# Mutations at the interface of a minibinder and TFB5

The target is general transcription and DNA repair factor IIH subunit TFB5, from Apicomplexa.

Target sequence: MVTAIKGVLVKCDEPTMQIILMLNEEKNFLIEKISDTVCLCKENVHDFLEKEVIKQLEYSERHETED

Starting minibinder: SPPALFKIPFEFKFSSRYEVVPAARRVLNTVIDEGLKQAKQQGIPLSMSKKGLKKLANKHLKDLGKAAKKTDDHKKLAEIVKNLLADIADAVVN

Computed backbone of the complex, before any changes:
């Protein structure tokens, strides 16, 4: 019997992990959250995850700095 | 500055408990090499040297070897490997 684990290991900080969990509710790419800063994702996240995380961080910064 | 976001493709395979340590070592070397590369590309300070990361990885691999002597449960061994991968990924950066 062969045991295999394949995917993308994602290392981030805790605020970014919360963004990843939020994005996963819509896009369903998360295999497993291993810790507050490391998770295992499906192979298809490679391009879109960084883009979507940056987008959410920029949105949060814009709202914090506006009157 | 943008937060650290490392994306490391990996594949971990084993067919018996006797193969689990060599298989995990190959993946750990990939995580260390890619983690250091991505930390440098992102301008993130390293928490330890490559030599230090390999020493820490060897400590985890010895513990994995002890577990592999006690059990043939592939699910349990795979969980140990996932946790040690996470520990090494965290050790690359502060």
């Amino acid at each position: 019997m062969v045991t295999a684990i394949k995917g993308v290991l994602v290392k981030c900080d805790e605020p970014t992990m919360q963004i990843i969990l939020m994005l996963n509710e819509e896009k369903n790419f998360l295999i497993e959250k291993i810790s507050d800063t490391v998770c295992l994702c499906k192979e298809n996240v490679h391009d879109f995850l960084e883009k979507e995380v940056i987008k959410q961080l920029e949105y949060s910064e814009r709202h914090e700095t506006e009157d | 500055s943008p937060p650290a976001l490392f994306k490391i493709p990996f594949e971990f395979k084993f067919s018996s408990r006797y193969e689990v340590v060599p298989a995990a070592r190959r993946v750990l070397n990939t995580v260390i090499d890619e983690g250091l590369k991505q930390a440098k590309q992102q301008g993130i300070p390293l928490s330890m040297s490559k030599k230090g990361l390999k020493k820490l990885a060897n400590k985890h691999l010895k513990d994995l070897g002890k577990a592999a002597k006690k059990t043939d449960d592939h699910k349990k061994l795979a969980e140990i490997v996932k946790n040690l991968l996470a520990d090494i990924a965290d050790a690359v950066v502060n």

All structures and changes in binding described here are computed predictions, not laboratory measurements.

## E11D

The first mutation shortens E11, a residue of the binder's strand that rests against target K6. Predicted binding is essentially unchanged, and the starting design remains the baseline. Aspartate keeps both the charge and the contact, so the extra length of glutamate seems unnecessary.

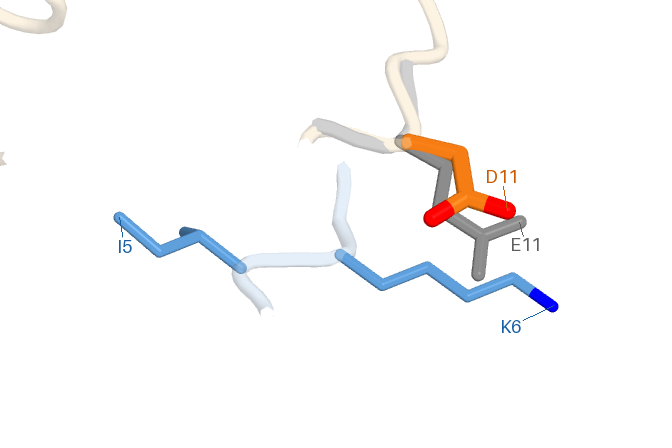
E11D beside target I5 and K6, with the old side chain in gray, the new one in orange and target residues in blue. In every panel, a dashed line is a polar contact in that particular model; the text goes by what most predictions agree on, which may be fewer bonds.

## F6L

Binder F6, on the same strand, pairs its backbone with target K11 and lies against that residue. Replacing it with leucine is favored by the calculation, and F6L enters the baseline. Both interactions persist, and binder V93 now also meets K11. Leucine may fit the lysine's hydrocarbon stem better than a rigid ring does.

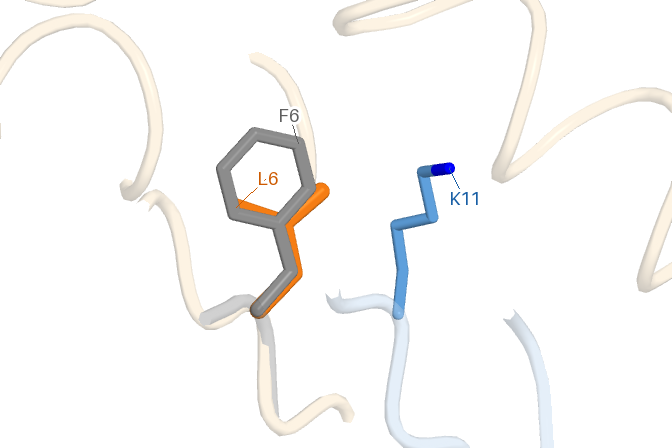
F6L next to target K11.

## L6Y and F10Y

Tyrosine replaces both binder L6, beside target K11, and binder F10, which contacts target I5, G7, V8, L9 and L40. Predicted binding is greatly reduced. The contacts survive, and Y10 adds target K6, so they do not explain the loss. A hydroxyl may be costly in this largely nonpolar patch, but the return of a ring at position 6 could also contribute.

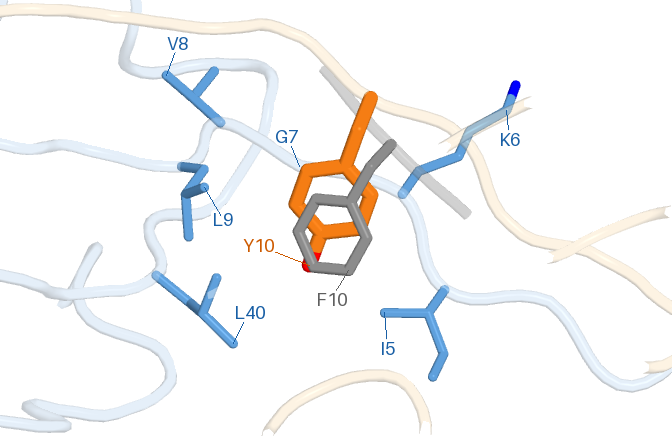
F10Y among target I5, K6, G7, V8, L9 and L40.

## E11N and K13E

This mutant neutralizes binder E11, next to target K6, and reverses the charge of binder K13, next to target V2 and A4. The calculation shows no clear preference, and the baseline stands. N11 still meets K6, while E13 retains only A4. Neither original charge appears essential.

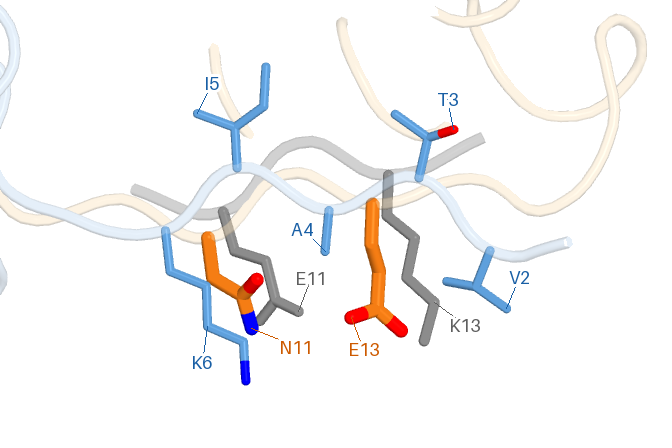
K13E and E11N along target residues V2 to K6.

## K7M, E11N, F12L and K13E

The previous pair is combined with K7M and F12L. Binder K7 forms a salt bridge with target E50 and a hydrogen bond to the backbone of target H46, while binder F12 pairs with and leans against target I5. Predicted binding stays about level with the baseline. M7 lies against target V10, H46, L49 and E50, and L12 keeps both interactions with I5. Nonpolar contact may compensate for the lysine's lost polar bonds.

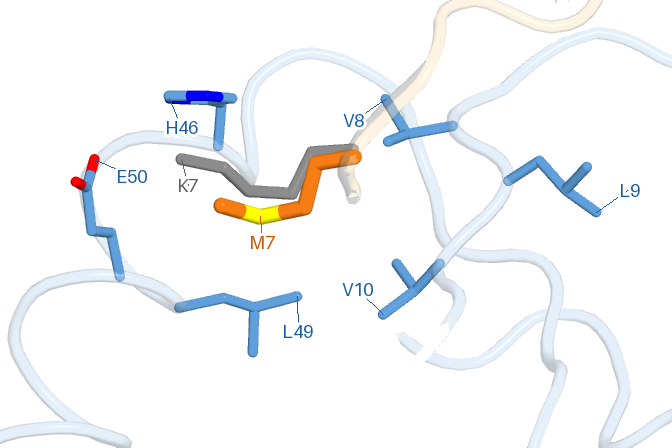
K7M near target V8, L9, V10, H46, L49 and E50.

## E11I, S15D, H74Y and E79K

Binder E11 touches target K6, and loop residue S15 touches target V2. On the binder's third helix, H74 meets target M1 and hydrogen-bonds to T3, while E79 sits near the like-charged target E32. Mutating all four is computed to be unfavorable. I11 keeps its contact, but D15 only grazes the target, Y74 loses T3, and K79 finds no stable partner. Looser contact with the target's N-terminus is a possible cause, though no mutation is isolated.

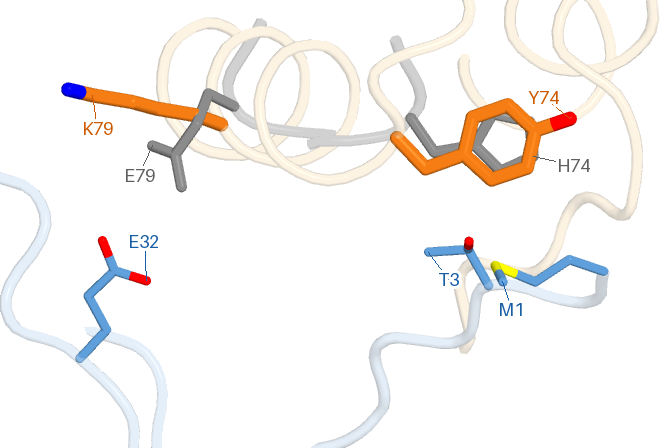
H74Y and E79K with target M1, T3 and E32.

## L6K

Lysine replaces binder L6, which lies against target K11. The mutant is strongly disfavored by the calculation. Backbone pairing and contact with K11 remain, although binder K7 loses its hydrogen bond to target H46. The likely cost is a positive charge placed beside the target's lysine, where leucine offers a nonpolar surface.

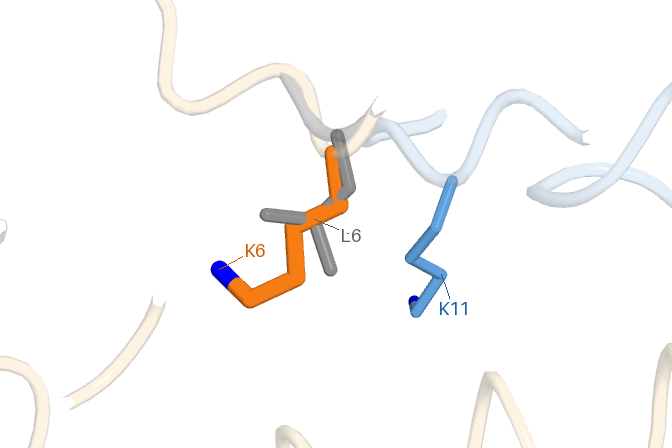
L6K beside target K11.

## K7T and E11D

Shorter residues replace binder K7, the partner of target H46 and E50, and binder E11, the neighbor of target K6. The pair is computed to be roughly neutral and is not kept. T7 gives up the salt bridge but touches and hydrogen-bonds to H46, and D11 stays against K6. The bridge to E50 thus appears replaceable.

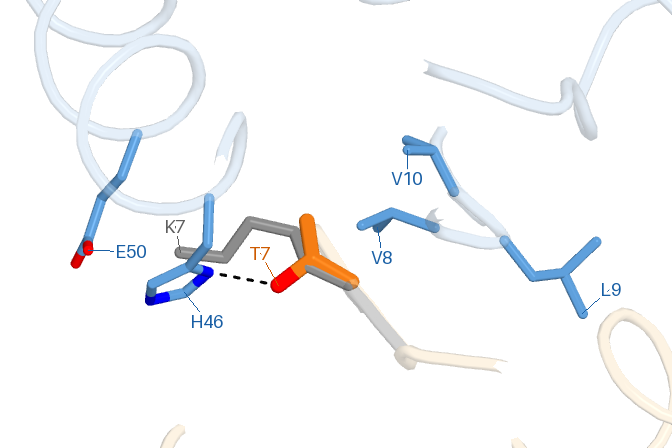
K7T with target V8, L9, V10, H46 and E50.

## K7M and H74L

Two binder residues become nonpolar: K7, bonded to target H46 and E50, and H74, which contacts target M1 and hydrogen-bonds to T3. Predicted binding hardly moves, leaving the baseline in place. M7 spreads over target V8, V10, H46 and E50, whereas L74 scarcely reaches T3. Either the histidine's bond contributes little or methionine offsets its loss.

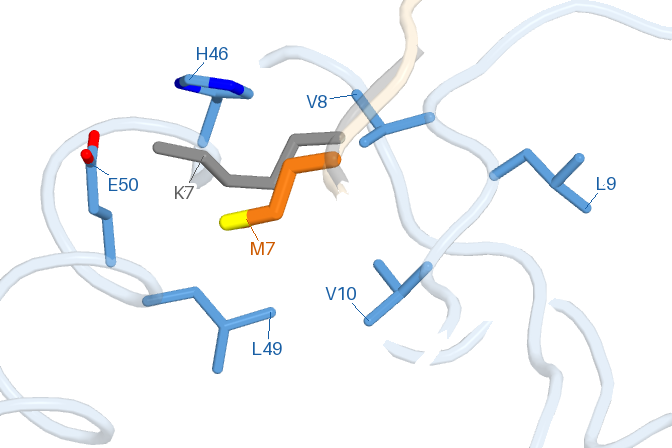
K7M amid target V8, L9, V10, H46, L49 and E50.

## A4I

Binder A4, in the loop before the strand, only brushes target K11, C12 and D13. Isoleucine here is neither favored nor disfavored by the calculation, so the baseline retains alanine. I4 settles against C12 and D13 and makes a backbone hydrogen bond to D13. Added contacts evidently need not improve predicted binding.

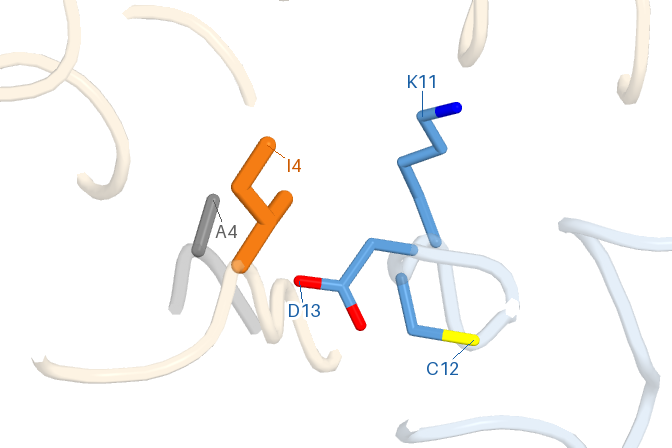
A4I beside target K11, C12 and D13.

## A4I, E11N, F12L and E79Q

This mutant alters binder A4 near target C12, E11 against target K6, F12 against target I5, and E79 close to target E32. Predicted binding is improved, and all four mutations join the baseline. I4 again engages target C12 and D13, N11 and L12 make lighter contact, and Q79 hydrogen-bonds to E32.

Exchanging charge repulsion for a hydrogen bond is a plausible reason, since the other three mutations have appeared in neutral mutants. E79Q is not tested alone, however, so the gain belongs to the combination.

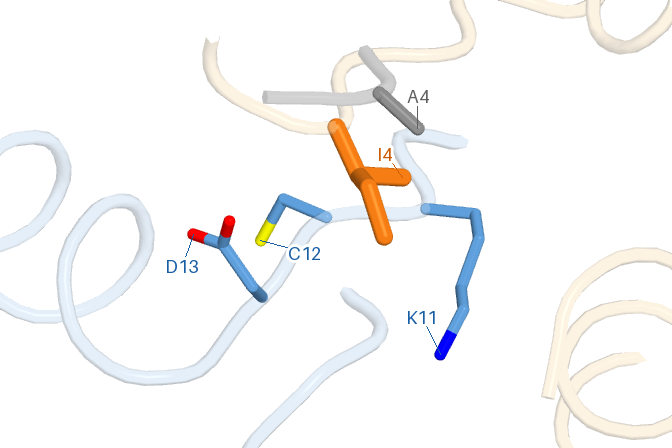
A4I in the combined mutant, with target K11, C12 and D13.

## K7N, I8R, N11E and K82T

In the baseline, binder K7 and K82 form salt bridges with target E50 and E32, respectively. Binder I8 pairs its backbone with target L9, and N11 lightly touches target I5 and K6. Together, the four mutations are computed to be highly unfavorable. Both bridges vanish as N7 meets target H46 and T82 meets target L40. R8 keeps the backbone bond, and E11 regains K6. The lost bridges, or a charge at the formerly nonpolar position 8, may be responsible.

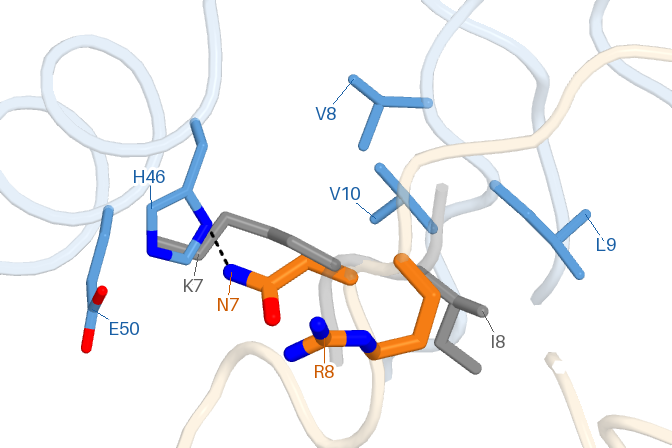
K7N and I8R near target V8, L9, V10, H46 and E50.

## I4Y, L6R, F10D and A78L

Binder I4 contacts target C12 and D13, L6 pairs with target K11, F10 rests on target I5 and L40, and A78 just reaches I5. With all four replaced, predicted binding falls sharply. The modelled pose shifts: Y4 takes over the pairing with K11, positions 6, 8 and 10 lose their backbone bonds, and L78 meets target T3 and I5. D10 lies near the like-charged target E43. Putting charges at two nonpolar strand positions probably disrupts the pairing, though the effects cannot be separated.

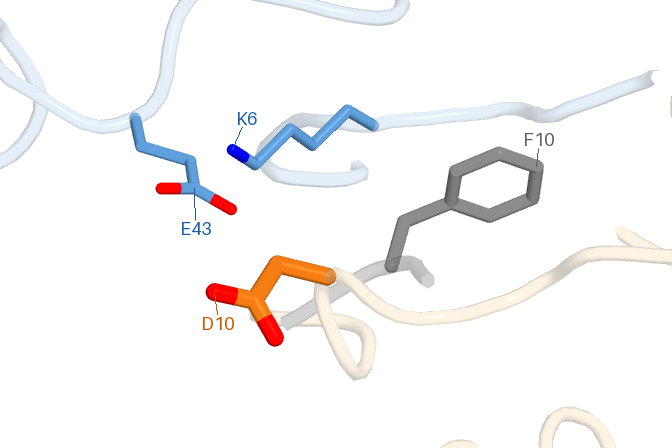
F10D with target K6 and E43, the old binder superimposed on the new pose.

## L85A and A86D

On the binder's third helix, L85 makes marginal contact with target L9, and A86 touches target V38. The calculation favors the double mutant, which becomes the baseline. D86 lies against target I34 and V38 and hydrogen-bonds to S35, while A85 remains marginal. Binder F10 and L12 also regain contact with target L9 and I5, respectively. The new bond may help, as may room freed by the smaller residue at 85.

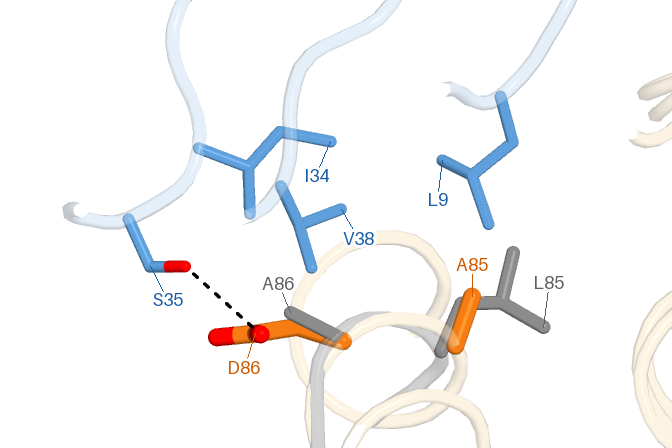
A86D and L85A with target L9, I34, S35 and V38.

## L5V and H74W

Valine replaces binder L5, which lies against target E50, and tryptophan replaces binder H74, at target M1 and T3. Predicted binding is reduced. V5 instead pairs with target K11, and neighboring contacts rearrange, suggesting that the start of the strand slips. W74 keeps only M1, as tyrosine did, so a bulky ring may also fit poorly.

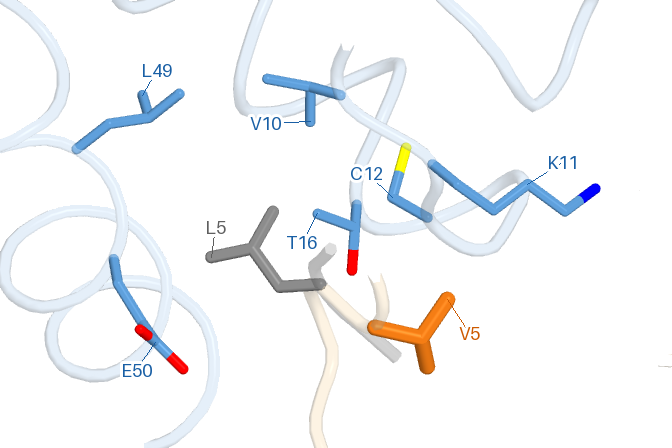
L5V with target V10, K11, C12, T16, L49 and E50.

## K13F

Binder K13, near the end of the strand, touches target V2. Phenylalanine leaves predicted binding about the same and is not carried forward. The ring adds contact with target A4, but this position seems fairly indifferent to side-chain chemistry.

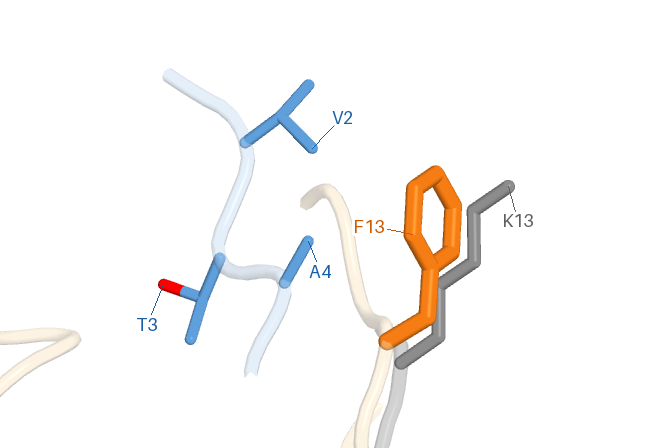
K13F beside target V2, T3 and A4.

## The resulting design

The best design carries A4I, F6L, E11N, F12L, E79Q, L85A and A86D. Its predicted binding is greatly improved over the start, and its interface is modelled with confidence.

Final sequence: SPPILLKIPFNLKFSSRYEVVPAARRVLNTVIDEGLKQAKQQGIPLSMSKKGLKKLANKHLKDLGKAAKKTDDHKKLAQIVKNLADDIADAVVN

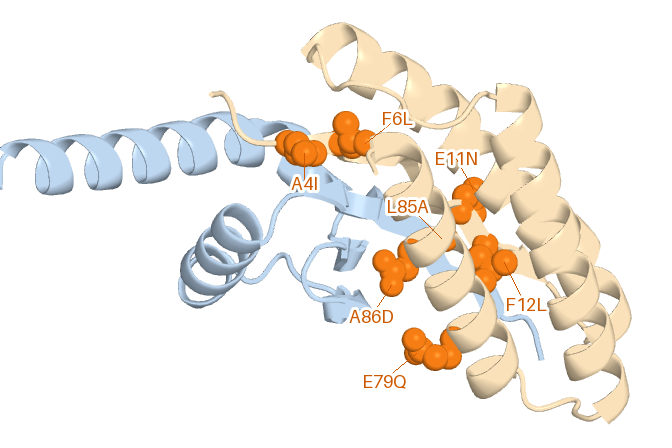
The final complex, with the target in pale blue, the binder in pale orange and side chains that differ from the start as orange spheres.

## What TFB5 wants from a binder

The predictions favor a binder strand whose positions 6, 8, 10, 12 and 14 pair with the backbone of target K11, L9, G7, I5 and T3. All carry nonpolar side chains in the best design. The clearest preference is for leucine at 6, over phenylalanine and especially lysine. Combined mutants also support keeping isoleucine at 8 and phenylalanine at 10, while binder positions 7, 11 and 13 tolerate varied chemistry.

On the binder's third helix, the favored combinations supply polar partners: neutral Q79 and positive K82 for target E32, and D86, alongside a small residue at 85, for target S35. Binder D90 forms a salt bridge with target K11, although its contribution is untested.

The predictions argue against a positive charge at binder position 6. Less certainly, because these mutations come in groups, they disfavor charge at 8 or 10, tyrosine at 6 or 10, valine at 5, large aromatic rings at 74 and loss of the lysine at 82.